Mutational analysis of a minibinder against a tick salivary lipocalin

Target, a putative group I salivary lipocalin from Rhipicephalus: MAKAAQKPLTAFVSSAFALMLIFGDFSSFQEADVPDIRKFYAAREIIWTVNTTKLIPEYCKVDYVNLTSQKYAFFERDYNLSGTKVKENLAGMYTRMSSSMTFNGMRVFHQNETSFSSYEQLLYVYQDNKCGIFNVTLLLRSTDTFYDIRVKDSAVGHPDSSCVAMFLELCSREHITHITTVYNSSCPRRR

Starting binder, 63 residues: PTIKELLRPLRFALRLAKEVKRKKNNGDFDDDDFDLEEFAKDVKEMLKDVAKKLAEAIKEALK

The site comprises target strand residues N66, L67, Y72, F74, E76, N89, A91, M93, T95, R107, F109, H110 and Y119, and loop residues S69, K71, R96, Q111 to T114 and F116. All structures and outcomes are computed, and none is confirmed by experiment. Each design mutates the current lead, initially the starting binder, for which no reliable bound arrangement is predicted.

1. Relative to the current lead, R8M and L16G in helix 1, with E38N and D42T in helix 2, are predicted to disfavor complex formation. Three charges disappear and glycine may loosen the first helix, but neither binder docks convincingly, so contacts offer no explanation.

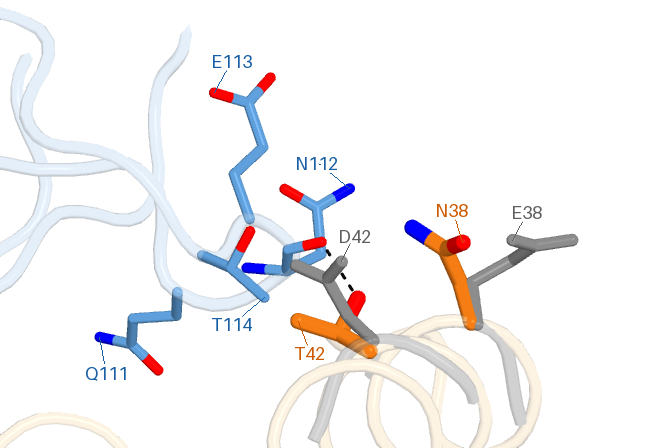
D42T and E38N near target Q111 to T114, with the old binder laid onto the new pose, old side chains in gray, new ones in orange and target residues in blue. Dashes in these pictures mark polar contacts in a single prediction; the text counts only contacts that most of the models share.

2. F12N, in helix 1, is predicted to lower affinity. The placement stays uncertain, but this mutation stands alone, which suggests that a small polar amide is a poor substitute for the aromatic ring.

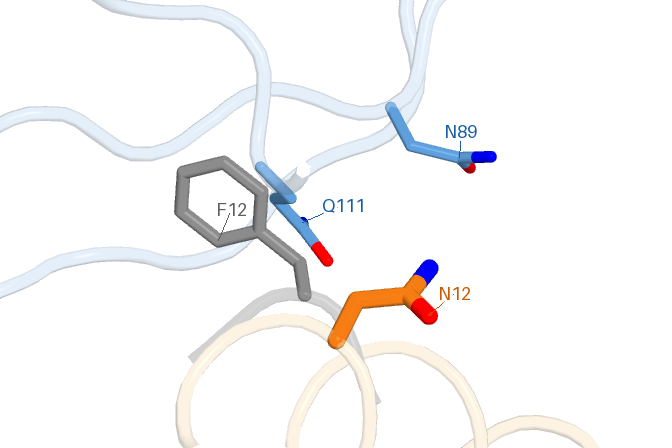
F12N near target N89 and Q111, with the old binder laid onto the new pose.

3. For R15H with L16K, the predicted binding outlook is negative. Helix 1 loses an arginine and gains a charge in place of a hydrophobic side chain. Without a dependable docked structure, the cause remains open.

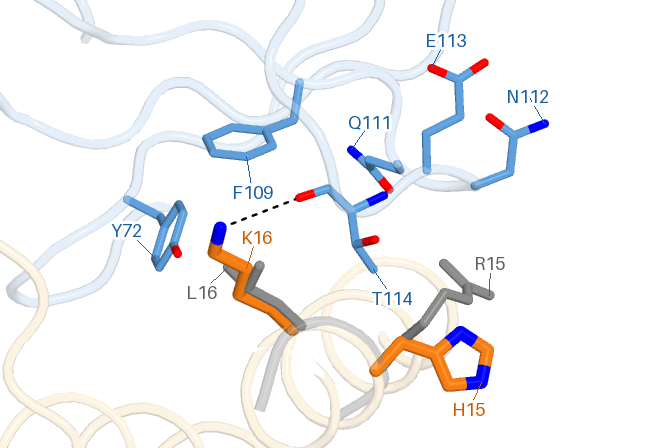
L16K and R15H with target Y72, F109 and Q111 to T114.

4. If the binder takes on L6P, its engagement with the target is expected to be impaired. There are no trustworthy contacts to compare, although proline lacks a backbone amide hydrogen and could distort helix 1.

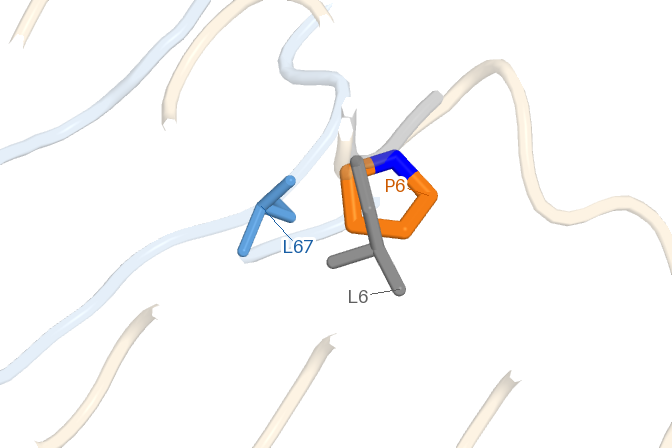
L6P with target L67.

5. Checked in silico, F12M with E19Q looks about equal to the current lead, which is retained. These helix 1 mutations keep a large hydrophobic side chain and remove a charge, but the binder still finds no definite position.

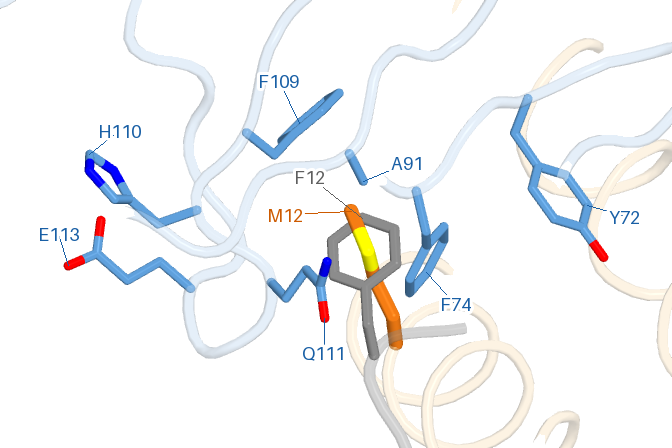
F12M with target Y72, F74, A91, F109, H110, Q111 and E113.

6. Together, R8S in helix 1, D33E in the loop, and D42S and E45S in helix 2 are predicted to disfavor complex formation. Three charged residues become serine, which favors helices only weakly, but the unresolved docking supports no firm explanation.

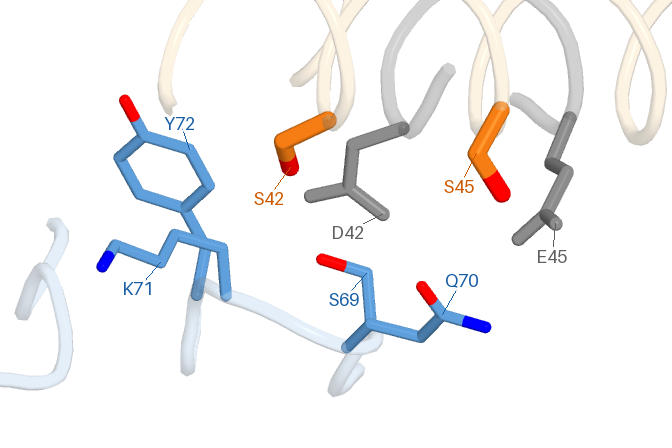
D42S and E45S with target S69, Q70, K71 and Y72.

7. The combination of K18A and N25D in helix 1, D30G in the loop and D35E in helix 2 greatly boosts predicted affinity, and this design becomes the current lead. The binder now adopts a defined position, yet none of the four new residues touches the target consistently. The benefit may be indirect, through helix stability, loop flexibility or overall charge, and no single mutation can be credited.

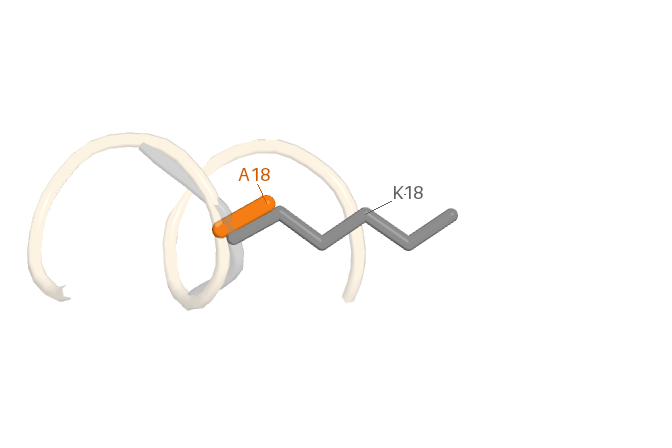
K18A, with no target residue close enough to be drawn.

8. For P9I, R15T, D42L and E45Q, the predicted binding outlook is strongly negative. I9 adds target L67 to the proline's contact with target F74, but T15 loses the arginine's hydrogen bond to the backbone of target N112. In helix 2, D42 and E45 both give up salt bridges to target K71, although L42 rests against target K71, Y72 and M93. The added nonpolar contact apparently cannot repay the lost polar pairings.

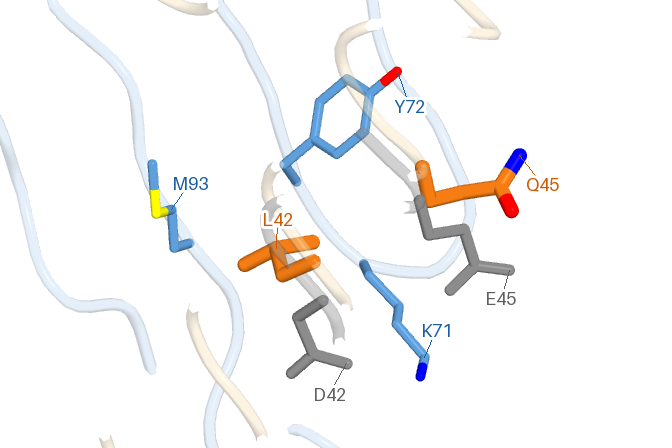
D42L and E45Q with target K71, Y72 and M93.

9. With P9M and D32Y, engagement with the target is expected to be enhanced, and both are carried forward. Where proline met only target F74, the longer, flexible methionine also reaches target N66 and L67. In the loop, Y32 replaces an aspartate that had no lasting contact, lying against target F116 and hydrogen bonding to the backbone of target T114. Binder E5 trades a salt bridge with target R44 for a hydrogen bond to target N66, and binder D33 pairs with target R107. Either mutation could account for the gain.

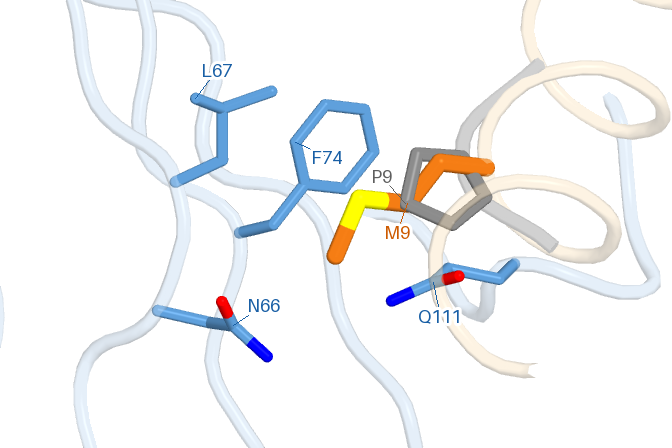
P9M with target N66, L67, F74 and Q111.

10. In silico, K53H looks neutral, and the current lead stands. Lysine and histidine both lean on target L67 from helix 2, suggesting that this contact needs some side-chain bulk more than a full positive charge.

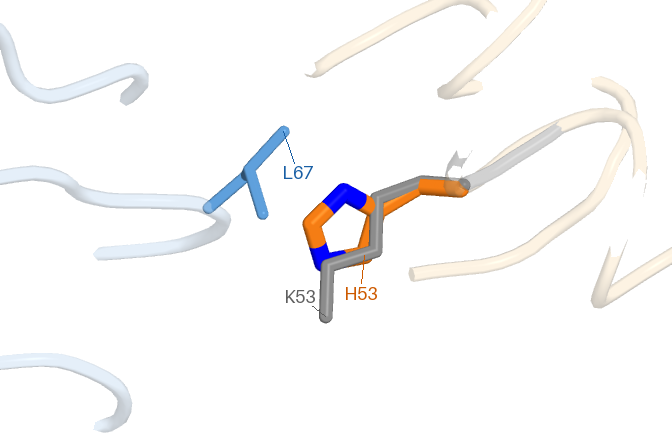
K53H with target L67.

11. Relative to the current lead, F12A, E19Q, F34Y and D42N are predicted to disfavor complex formation strongly. F12 lies against target F74, A91, F109 and Q111, of which alanine retains only Q111. In the loop, Y34 loses the phenylalanine's contacts with target R107 and F116, while neutral N42 forfeits the salt bridge to target K71. Q19 still meets target T114. The lost hydrophobic cover and charge pairing are plausible causes, but cannot be separated.

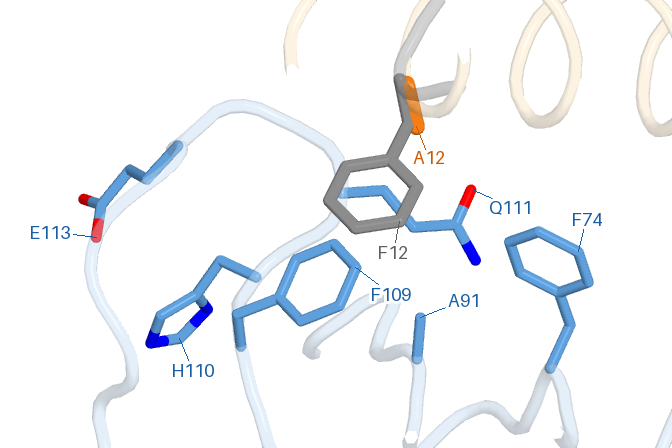
F12A with target F74, A91, F109, H110, Q111 and E113.

12. Together, L6I, F12L, R15V and E45Q are predicted to lower affinity sharply. L12 keeps target F74, A91 and Q111 and adds N89 and L90, but no longer reaches F109. V15 cannot supply the arginine's hydrogen bond to the target N112 backbone, and binder L16 separates from target T114. Positions 6 and 45 lose only glancing contacts, with target L67 and K71 respectively, so suspicion falls more on positions 12 and 15.

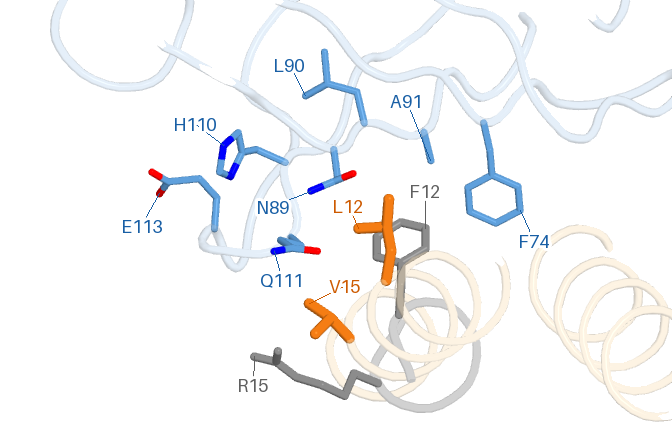
F12L and R15V with target F74, N89, L90, A91, H110, Q111 and E113.

13. For E5D, M9K, L16E and V50M, the predicted binding outlook is strongly negative. The binder no longer docks reliably. In the current lead, E5 hydrogen bonds to target N66, M9 covers target N66, L67 and F74, L16 meets target F109 and T114, and V50 in helix 2 touches target F74. Placing charges against these largely nonpolar surfaces is a plausible cause, though the larger M50 could also crowd the interface.

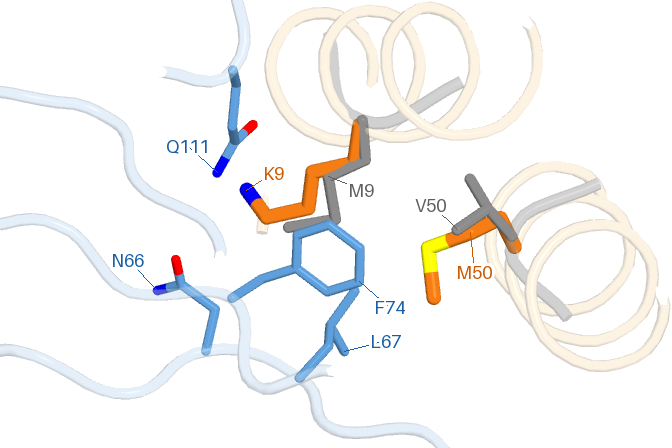
M9K and V50M with target N66, L67, F74 and Q111.

14. If the binder takes on D33G, its engagement is expected to be enhanced, and this design becomes the current lead. Glycine surrenders a salt bridge to target R107 and a hydrogen bond to target Y119, making no stable contact itself. Binder F34 also leaves target R107 and F116, and binder Y32 loses its hydrogen bond. In exchange, binder D31 meets target F116, while binder Y32 lies against target R107 and binder E35 forms a salt bridge with it. Glycine's backbone freedom may let the loop settle more favorably.

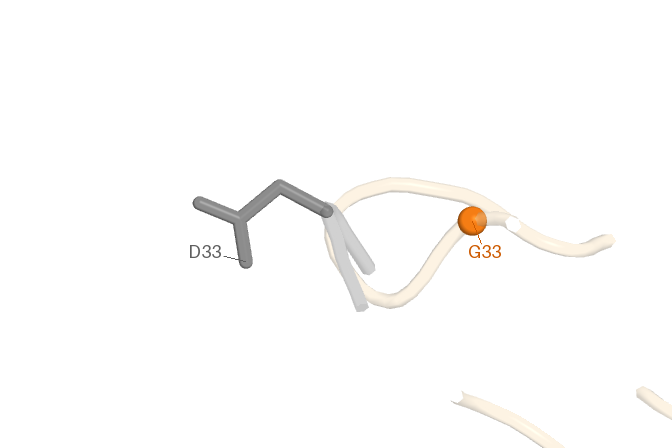
D33G, with the old binder laid onto the new pose and no target residue close enough to be drawn.

15. Checked in silico, E5D with M9Y looks about even, so neither is adopted. D5, like E5, hydrogen bonds to target N66 and sits near the like charge of target E76. Y9 keeps the methionine's contacts with target L67 and F74, hydrogen bonds to target N66 and reaches target Q111. This tolerance suggests that E5D is not the main problem in design 13.

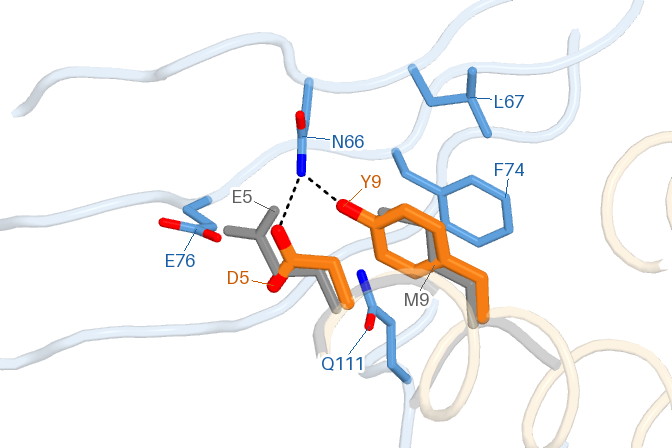
M9Y and E5D with target N66, L67, F74, E76 and Q111.

The best binder overall is design 14, which carries P9M, K18A, N25D, D30G, D32Y, D33G and D35E. It is predicted to bind far better than the starting binder, with a confidently modelled interface.

Final binder: PTIKELLRMLRFALRLAAEVKRKKDNGDFGDYGFELEEFAKDVKEMLKDVAKKLAEAIKEALK

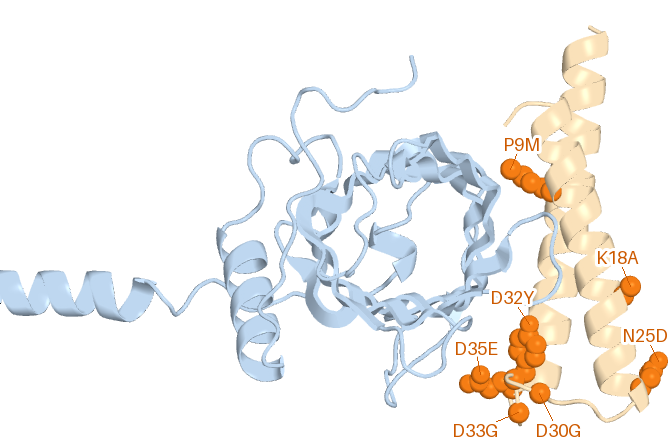
The whole final complex, with the target in pale blue, the binder in pale orange and side chains that differ from the start as orange spheres.

The predictions favor a hydrophobic binder face over target L67, Y72, F74, M93 and F109. Helix 1 supplies a large uncharged residue at position 9, methionine or tyrosine, along with F12 and L16. Helix 2 adds F39, M46 and V50, of which the first two are never varied, and accepts lysine or histidine at position 53.

Around this core, the modelled interface favors complementary polar groups. Binder E35, E38 and D42 pair with target R107, R96 and K71 respectively, while binder E5, R15 and D49 hydrogen bond to target N66, the N112 backbone and Y72. In the loop, the favored arrangement has aromatic Y32 against target R107 and F116, with flexible glycine at position 33.

The predictions argue against proline at position 6 and asparagine at position 12. They also discourage shrinking F12, placing charges at positions 9 and 16, and removing R15 or the acid at position 42, although this evidence comes from combined mutations.